The starting design is a nanobody that sits with all three of its binding loops, CDR1, CDR2 and CDR3, against helix and loop residues of L-dopachrome isomerase from Acariformes.

Target: MPTLEVQTNVDASKLTPELAGKAAQVVADALGKPKSYVIVSFKSAVMSMGGESGPTAIAHLGSIGKIDREMNKKTSKALSAFLVKELGLPEDKFYIMFHNLNKENVGWKGTTFDDFL

Starting nanobody: QVQLVESGGGSVQAGGSLRLSCAASGYTDDFIIMAWFRQAPGKGDERVAVIMPVADSTNYADSVKGRFTISQDNAKNTVYLQMNSLKPEDTALYYCASLSLSSRSRRYDNWGQGTQVTVSS

The predicted pose of the binder on its target:
């Protein structure tokens, strides 16, 4: 069930299905979850950081589990390296928000993941 | 075509252990739930263990809690059932099942043929 949502002011021509596929693999590897579970979304947005209009991003990573103090450090390292490499973002110009979700709070197939246990 | 093939069944004395394997072949990278079921003569099916990697969760029937452990290999195409402290009432045909991400229902959509476990007193 992992999800990755990224908003950025980086040129929209860089935001491709291929990029989303690569991001899905990075998330899967970082969390130790199958790539087939991962949903990735990239969106273009008007953005600033500190009132400056240079390259920046906001990332949200959601998962049922695999979100904690130590895992987040490792995942942040892997995702940051990916965003720097693929989007040319400066390493200090984006935030990654980690969301540890409860299985009863994630809907799938008309019910919740908890309902399948 | 997905196929599930169980192995590791056999006869064992009460108090013994067995490890069952469920090997999946075919397209398997969208499995989201894998489970072990058992059927004793004259009884309905019982789901004894389930693993749901998408929710980082496992669950067990009360009758086997603390004695059975479900696990999965790193390649995600083999599921195991470690059965410890076996009792005569654990005698059954054990079979595995899977639910794919693409399934249109909550029911399991792939089923194995099973492996027999017989526990002697």
């Amino acid at each position: 069930m992992p999800t990755l949502e990224v908003q950025t002011n980086v040129d929209a021509s860089k935001l491709t299905p291929e990029l989303a596929g690569k991001a899905a693999q990075v998330v899967a590897d970082a969390l130790g979850k199958p790539k087939s579970y991962v949903i990735v979304s990239f969106k273009s947005a008007v953005m600033s950081m500190g009132g400056e209009s240079g390259p920046t991003a906001i990332a949200h990573l959601g998962s049922i589990g695999k979100i904690d103090r130590e895992m987040n450090k490792k995942t942040s390292k892997a995702l940051s390296a990916f965003l720097v490499k693929e989007l040319g973002l400066p390493e200090d110009k984006f935030y990654i928000m980690f969301h540890n979700l409860n299985k009863e709070n994630v809907g799938w197939k008309g019910t919740t993941f908890d309902d399948f246990l | 075509q997905v196929q599930l093939v169980e192995s590791g069944g056999g006869s064992v004395q009460a108090g013994g252990s067995l490890r069952l394997s469920c090997a999946a072949s075919g397209y398997t990278d969208d499995f989201i739930i894998m489970a072990w079921f058992r059927q004793a003569p004259g009884k309905g099916d019982e789901r004894v263990a389930v693993i749901m990697p998408v929710a980082d969760s496992t669950n067990y029937a009360d009758s086997v809690k603390g004695r059975f452990t479900i696990s999965q290999d790193n390649a995600k195409n083999t599921v195991y059932l470690q059965m410890n402290s076996l009792k005569p009432e654990d005698t059954a045909l054990y079979y595995c099942a899977s639910l794919s991400l693409s399934s249109r229902s909550r029911r399991y959509d792939n089923w194995g043929q099973g492996t027999q476990v017989t526990v002697s007193s």

Residues are numbered sequentially along each chain, not by an antibody scheme. CDR1 lies against the target's Ser36, Tyr37, Trp108 and Phe116. CDR2 covers a largely nonpolar area that includes target Met1, Phe113 and Leu117, while CDR3 reaches target Trp108, Lys109, Asp115 and Phe116.

All structures and effects here are computed predictions, and none has been confirmed by experiment. Each variant makes its swaps in the template, the best nanobody so far, and is compared with it.

## Variant 1

What comes of swapping phenylalanine 31 to isoleucine and isoleucine 32 to valine?

Result: The pair is expected to help and enters the template. These smaller CDR1 residues keep the old contacts: a backbone hydrogen bond from position 31 to target Tyr37, and packing of position 32 against target Tyr37 and Trp108. Binder Asn59 newly meets target Leu117, and binder Arg106 meets target Lys109, so less bulk may let the nanobody settle differently.

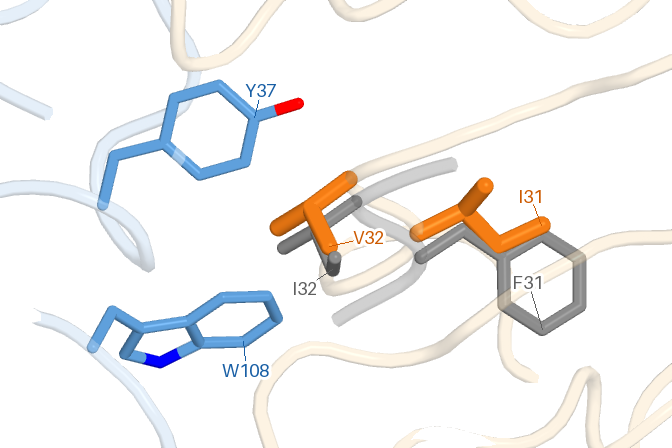
Phenylalanine 31 to isoleucine and isoleucine 32 to valine, with old side chains gray, new ones orange, and target Tyr37 and Trp108 blue. Throughout, dashed lines are the polar contacts of just the one model drawn; the text goes by what most predictions agree on, which may be fewer bonds.

## Variant 2

How do methionine 52 to isoleucine and serine 105 to tyrosine fare?

Result: They are expected to hurt, so the template stays. In CDR2, position 52 keeps target Leu117 but trades Phe113 for Phe116, perhaps because branched isoleucine lacks methionine's reach. In CDR3, Tyr105 only grazes target Lys109, where serine makes a backbone hydrogen bond.

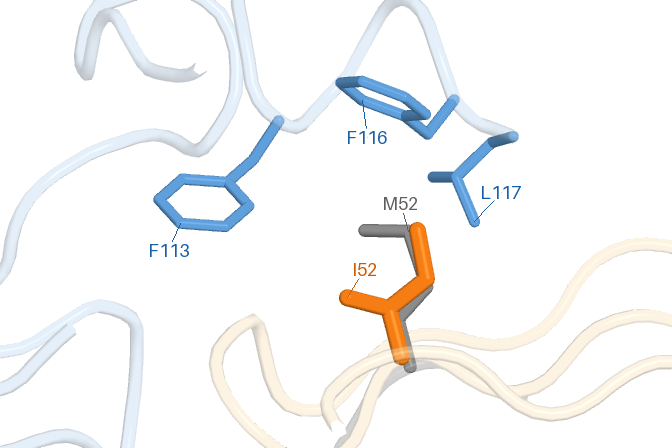
Methionine 52 to isoleucine, with target Phe113, Phe116 and Leu117.

## Variant 3

What about proline 53 to phenylalanine with serine 57 to alanine, both in CDR2?

Result: This variant is expected to help and becomes the template. Phe53 merely brushes target Tyr37, and Ala57 rests on target Lys103 and Leu117 as serine does. The benefit may arise elsewhere: binder Asp56 gains a salt bridge to target Lys66, and binder Arg106 exchanges its salt bridge to target Asp115 for hydrogen bonds to the backbone of Lys109 and Gly110.

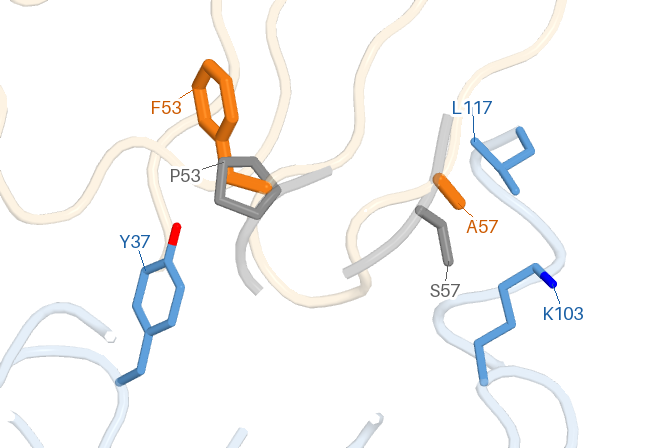
Proline 53 to phenylalanine and serine 57 to alanine, with target Tyr37, Lys103 and Leu117.

## Variant 4

What follows from phenylalanine 53 to histidine and arginine 104 to serine?

Result: Expected to hurt, the swaps are set aside. Before and after, position 53 skims target Tyr37 and position 104, in CDR3, skims target Lys109. One ring becomes more polar and a positive charge goes, but the contacts do not explain the decline.

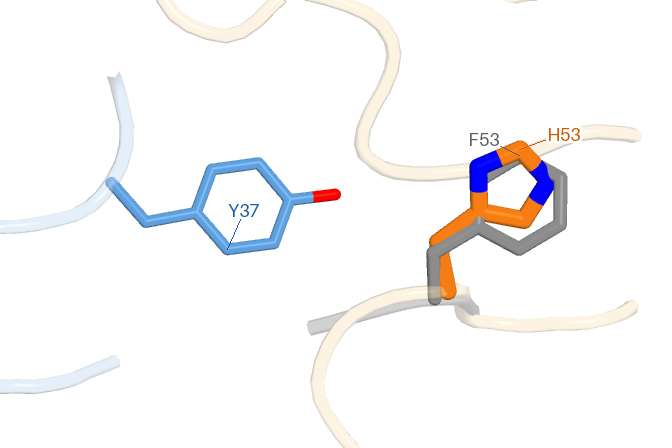
Phenylalanine 53 to histidine, with target Tyr37.

## Variant 5

How does the nanobody take alanine 55 to phenylalanine and serine 103 to glutamate?

Result: The pair is expected to hurt greatly and is dropped. In CDR2, position 55 leaves target Lys103 for Met1, Ile64 and Phe113, while binder Val54 loses target Met1, Lys33 and Phe113. The large ring seems to displace its neighbor. Glu103, in CDR3, keeps the backbone hydrogen bond to target Lys109.

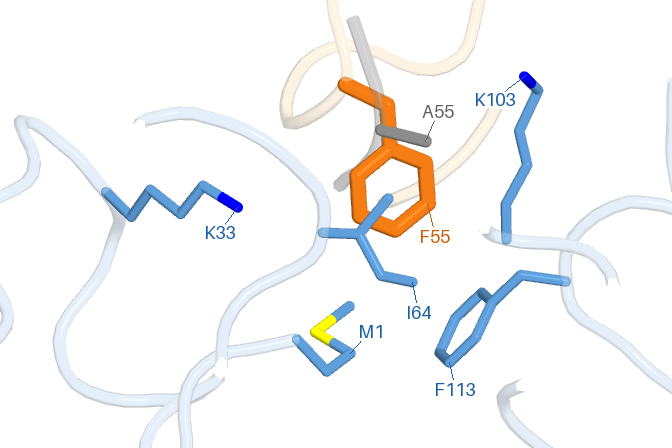
Alanine 55 to phenylalanine, with target Met1, Lys33, Ile64, Lys103 and Phe113.

## Variant 6

What do valine 32 to methionine, serine 100 to leucine and arginine 104 to glutamine do?

Result: Together they are expected to hurt, and the template stands. The longer Met32 adds target Phe113 to its contacts, but binder Leu101 shifts from target Tyr37 to Ser36, possibly through crowding. CDR3 positions 100 and 104 remain at the fringe of the interface.

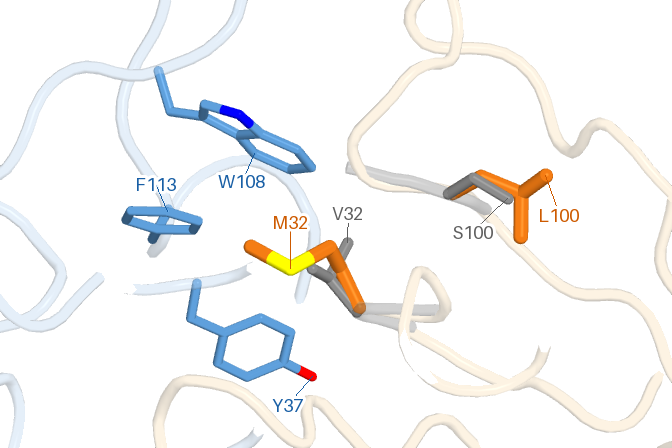
Valine 32 to methionine and serine 100 to leucine, with target Tyr37, Trp108 and Phe113.

## Variant 7

What is the effect of asparagine 59 to isoleucine and serine 105 to aspartate?

Result: They are expected to hurt badly, and neither is kept. Position 59 still touches target Leu117, and position 105 keeps its backbone bond to target Lys109. However, binder Ala57 loses target Leu117, and binder Arg106 loses its hydrogen bonds to target Lys109 and Gly110. The new negative charge may draw the adjacent arginine away.

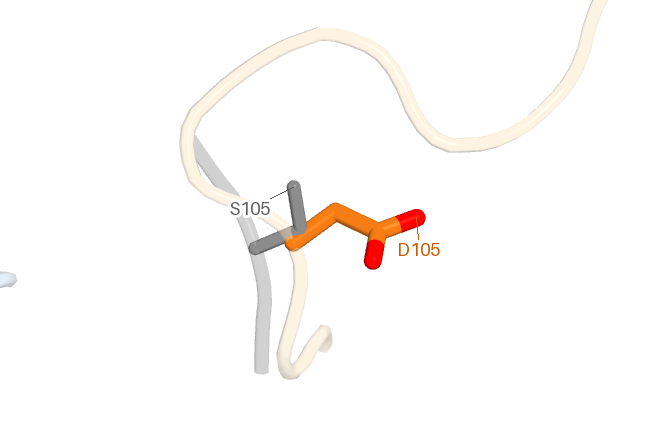
Serine 105 to aspartate, with no target residue near enough to draw.

## Variant 8

Within CDR3, what comes of serine 103 to isoleucine and arginine 106 to tyrosine?

Result: This pairing is expected to hurt severely and is discarded. Ile103 retains the backbone bond to target Lys109. Tyr106 still leans on that lysine but lacks arginine's hydrogen bonds to the target backbone and its packing against target Thr111 and Phe116. A rigid ring may be a poor substitute for a long, flexible hydrogen bond donor.

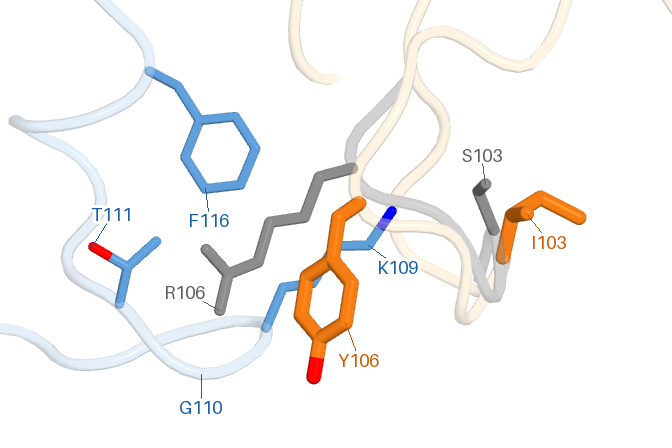
Serine 103 to isoleucine and arginine 106 to tyrosine, with target Lys109, Gly110, Thr111 and Phe116.

## Variant 9

How do aspartate 30 to proline, threonine 58 to glutamate and leucine 99 to isoleucine fare?

Result: The trio is expected to hurt greatly and is left out. In CDR1, Pro30 gains packing against target Ser36 and Tyr37, but binder Asp29 loses its backbone bond to that serine, perhaps because proline constrains the loop. In CDR3, Ile99 keeps target Phe116 but loses Trp108. Position 58 still hardly reaches target Leu117.

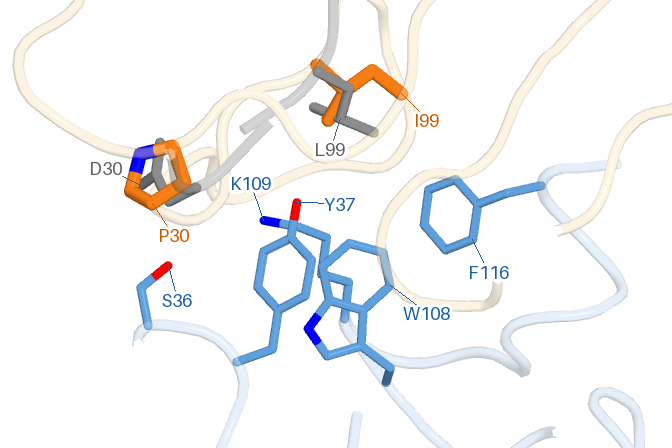
Aspartate 30 to proline and leucine 99 to isoleucine, with target Ser36, Tyr37, Trp108, Lys109 and Phe116.

## Variant 10

What happens with alanine 57 to tyrosine and arginine 106 to aspartate?

Result: They are expected to hurt badly, leaving the template unchanged. The nanobody cannot be placed reliably, so its new contacts are unknown. Tyrosine may be too large for alanine's place beside target Lys103 and Leu117, and aspartate cannot donate arginine's hydrogen bonds.

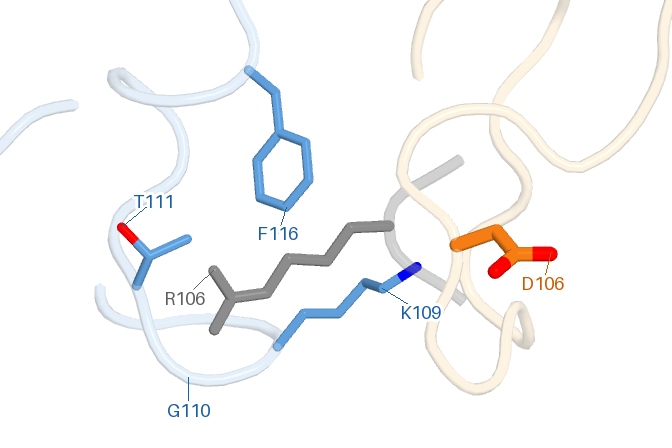
Arginine 106 to aspartate, with target Lys109, Gly110, Thr111 and Phe116.

## Variant 11

What about phenylalanine 53 to asparagine, threonine 58 to serine and arginine 104 to isoleucine?

Result: The set is expected to hurt and is not adopted. Positions 53 and 104 keep their glancing contacts with target Tyr37 and Lys109, respectively, while position 58 loses its faint touch on target Leu117. Such small differences leave the outcome unexplained.

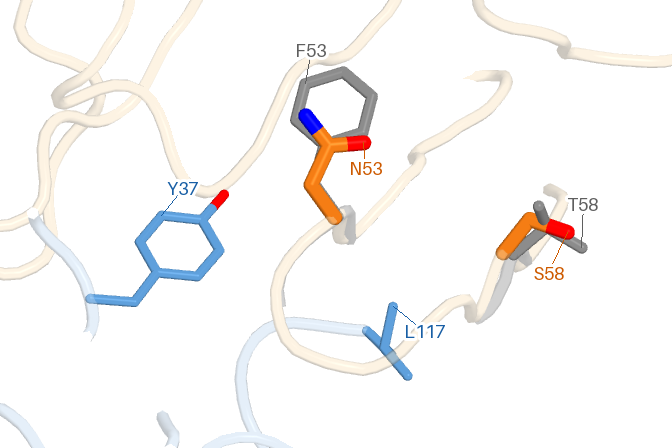
Phenylalanine 53 to asparagine and threonine 58 to serine, with target Tyr37 and Leu117.

## Variant 12

What do aspartate 56 to tryptophan and serine 103 to glutamine bring?

Result: They are expected to hurt, so the template holds. Trp56 lies against target Lys66 but cannot form aspartate's salt bridge, which suggests that charge pairing is worth more here than bulk. Gln103 preserves the backbone bond to target Lys109.

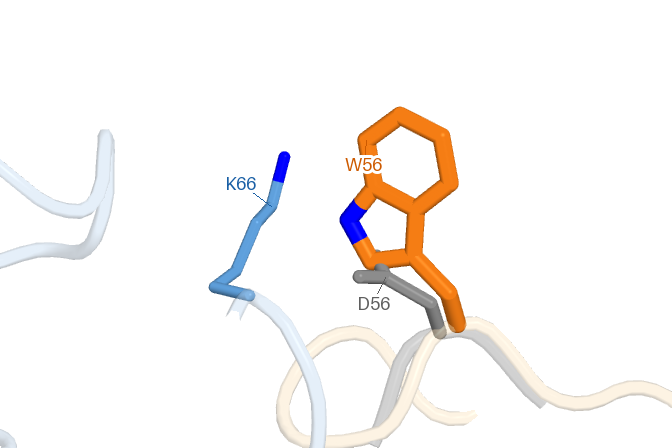
Aspartate 56 to tryptophan, with target Lys66.

## Variant 13

How does the nanobody take methionine 52 to alanine and leucine 99 to arginine?

Result: Expected to hurt severely, both swaps are dropped. No dependable model of the complex emerges. In the template, Met52 touches target Phe113, Phe116 and Leu117, and Leu99 touches target Trp108 and Phe116. Alanine probably leaves a gap in this nonpolar patch, while arginine would bring a charge into it.

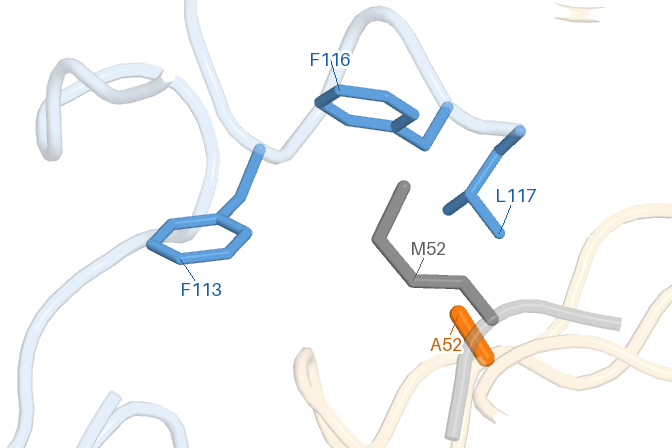
Methionine 52 to alanine, with target Phe113, Phe116 and Leu117.

## Variant 14

What follows from isoleucine 31 to valine, serine 105 to glycine and arginine 107 to glutamate?

Result: The three together are expected to help and join the template. Val31 and Gly105 keep the backbone bonds to target Tyr37 and Lys109, and binder Ser103 adds a hydrogen bond to that lysine. Position 107 has no lasting target contact with either side chain. Glycine's flexibility may let CDR3 adjust, though no single swap can be credited.

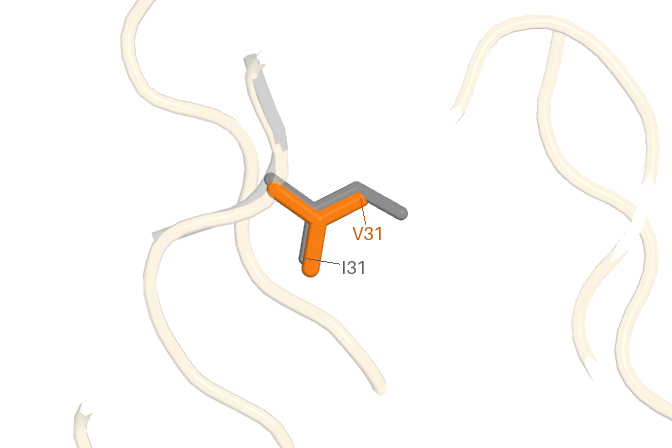
Isoleucine 31 to valine, with no target residue near enough to draw.

## Variant 15

What comes of valine 31 to phenylalanine, valine 32 to isoleucine and arginine 106 to tyrosine?

Result: This combination is expected to hurt greatly and is not kept. Positions 31 and 32 return to their starting residues with unchanged contacts. Tyr106 keeps target Phe116 and trades Thr111 for packing and a hydrogen bond at Lys109. The contacts alone do not account for so large a decline.

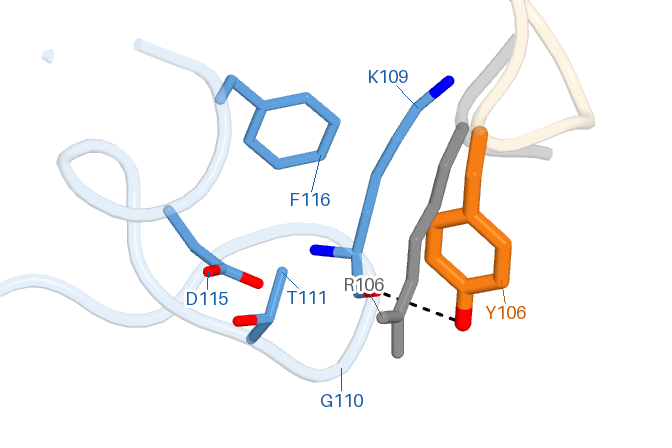
Arginine 106 to tyrosine, with target Lys109, Gly110, Thr111, Asp115 and Phe116.

## Variant 16

How do isoleucine 33 to asparagine, alanine 57 to serine and leucine 101 to serine fare?

Result: They are expected to hurt badly, and the template stays. Asn33 replaces packing against target Phe116 with a hydrogen bond to its backbone. Ser57 loses target Lys103, and Ser101 loses target Tyr37 while gaining a backbone bond to Lys109. The added polar bonds apparently fail to repay the lost nonpolar contact.

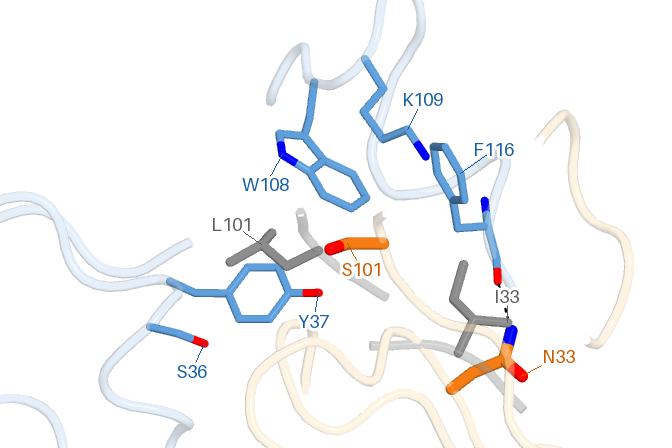
Isoleucine 33 to asparagine and leucine 101 to serine, with target Ser36, Tyr37, Trp108, Lys109 and Phe116.

## Variant 17

What happens with serine 100 to leucine, leucine 101 to phenylalanine and arginine 106 to tyrosine?

Result: These CDR3 swaps are expected to hurt severely and are discarded. All three positions keep their target partners, yet binder Ala55 loses target Lys103, binder Ala57 loses target Leu117, and binder Ser103 loses its extra bond to target Lys109. The bulkier loop may shift the whole nanobody.

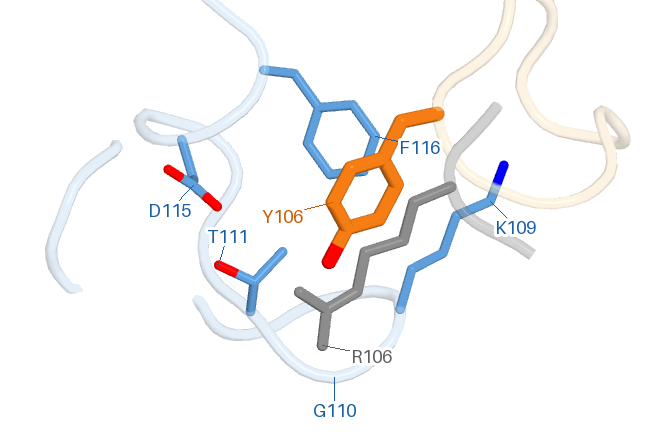
Arginine 106 to tyrosine, with target Lys109, Gly110, Thr111, Asp115 and Phe116.

## Variant 18

What is the effect of serine 100 to asparagine and arginine 106 to aspartate?

Result: The pair is expected to hurt greatly and is left out. Asn100 stays peripheral, like serine. The short Asp106 keeps target Phe116 but loses Thr111, and the salt bridge from binder Asp56 to target Lys66 disappears. Reversing the charge at position 106 may also be unfavorable near target Asp115.

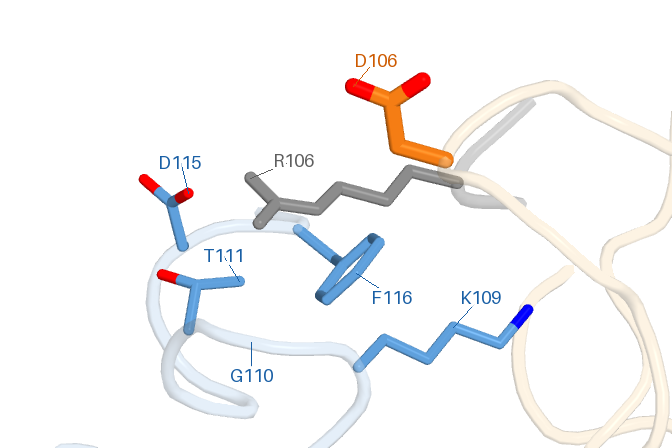
Arginine 106 to aspartate, with target Lys109, Gly110, Thr111, Asp115 and Phe116.

## Variant 19

What about alanine 55 to arginine and serine 100 to glutamate?

Result: They are expected to hurt badly and are not adopted. Arg55 gives up target Lys103 without finding a stable partner, and binder Val54 loses target Met1, Lys33 and Phe113, as in variant 5. New contacts, including a backbone bond from Glu100 to target Lys109, do not compensate. Bulk at position 55 again looks like the problem.

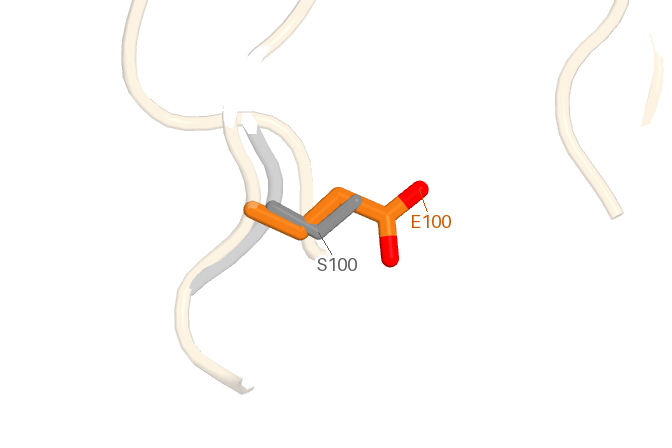
Serine 100 to glutamate, with no target residue near enough to draw.

## The final design

Variant 14 is the best overall, with a confidently modelled interface that is predicted to be far better than the starting one. It accumulates the swaps of variants 1, 3 and 14, leaving Val31, Val32, Phe53, Ala57, Gly105 and Glu107.

Final nanobody: QVQLVESGGGSVQAGGSLRLSCAASGYTDDVVIMAWFRQAPGKGDERVAVIMFVADATNYADSVKGRFTISQDNAKNTVYLQMNSLKPEDTALYYCASLSLSSRGREYDNWGQGTQVTVSS

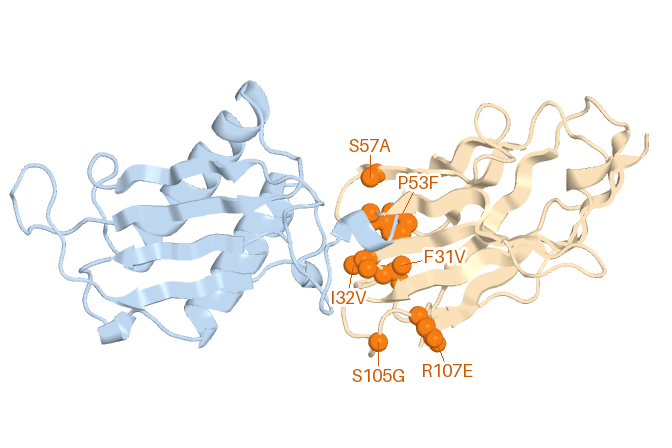
The final complex, with the target pale blue, the nanobody pale orange and side chains that differ from the start as orange spheres.

## What does this target want from a binder?

The predictions favor nonpolar side chains over target Tyr37, Trp108, Phe113, Phe116 and Leu117, supplied by binder Val32, Ile33, Met52, Val54, Leu99 and Leu101. Around this core, they favor small residues at binder positions 55 and 57, an aspartate at 56 to pair with target Lys66, and arginine at 106. Backbone hydrogen bonds tie CDR1 to target Ser36 and Tyr37, and CDR3 to target Lys109.

They disfavor bulk at binder position 55, polar or charged residues in the core, and tyrosine or aspartate at 106, which accompany a large decline every time. Because every variant combines swaps, these preferences are inferences about individual positions.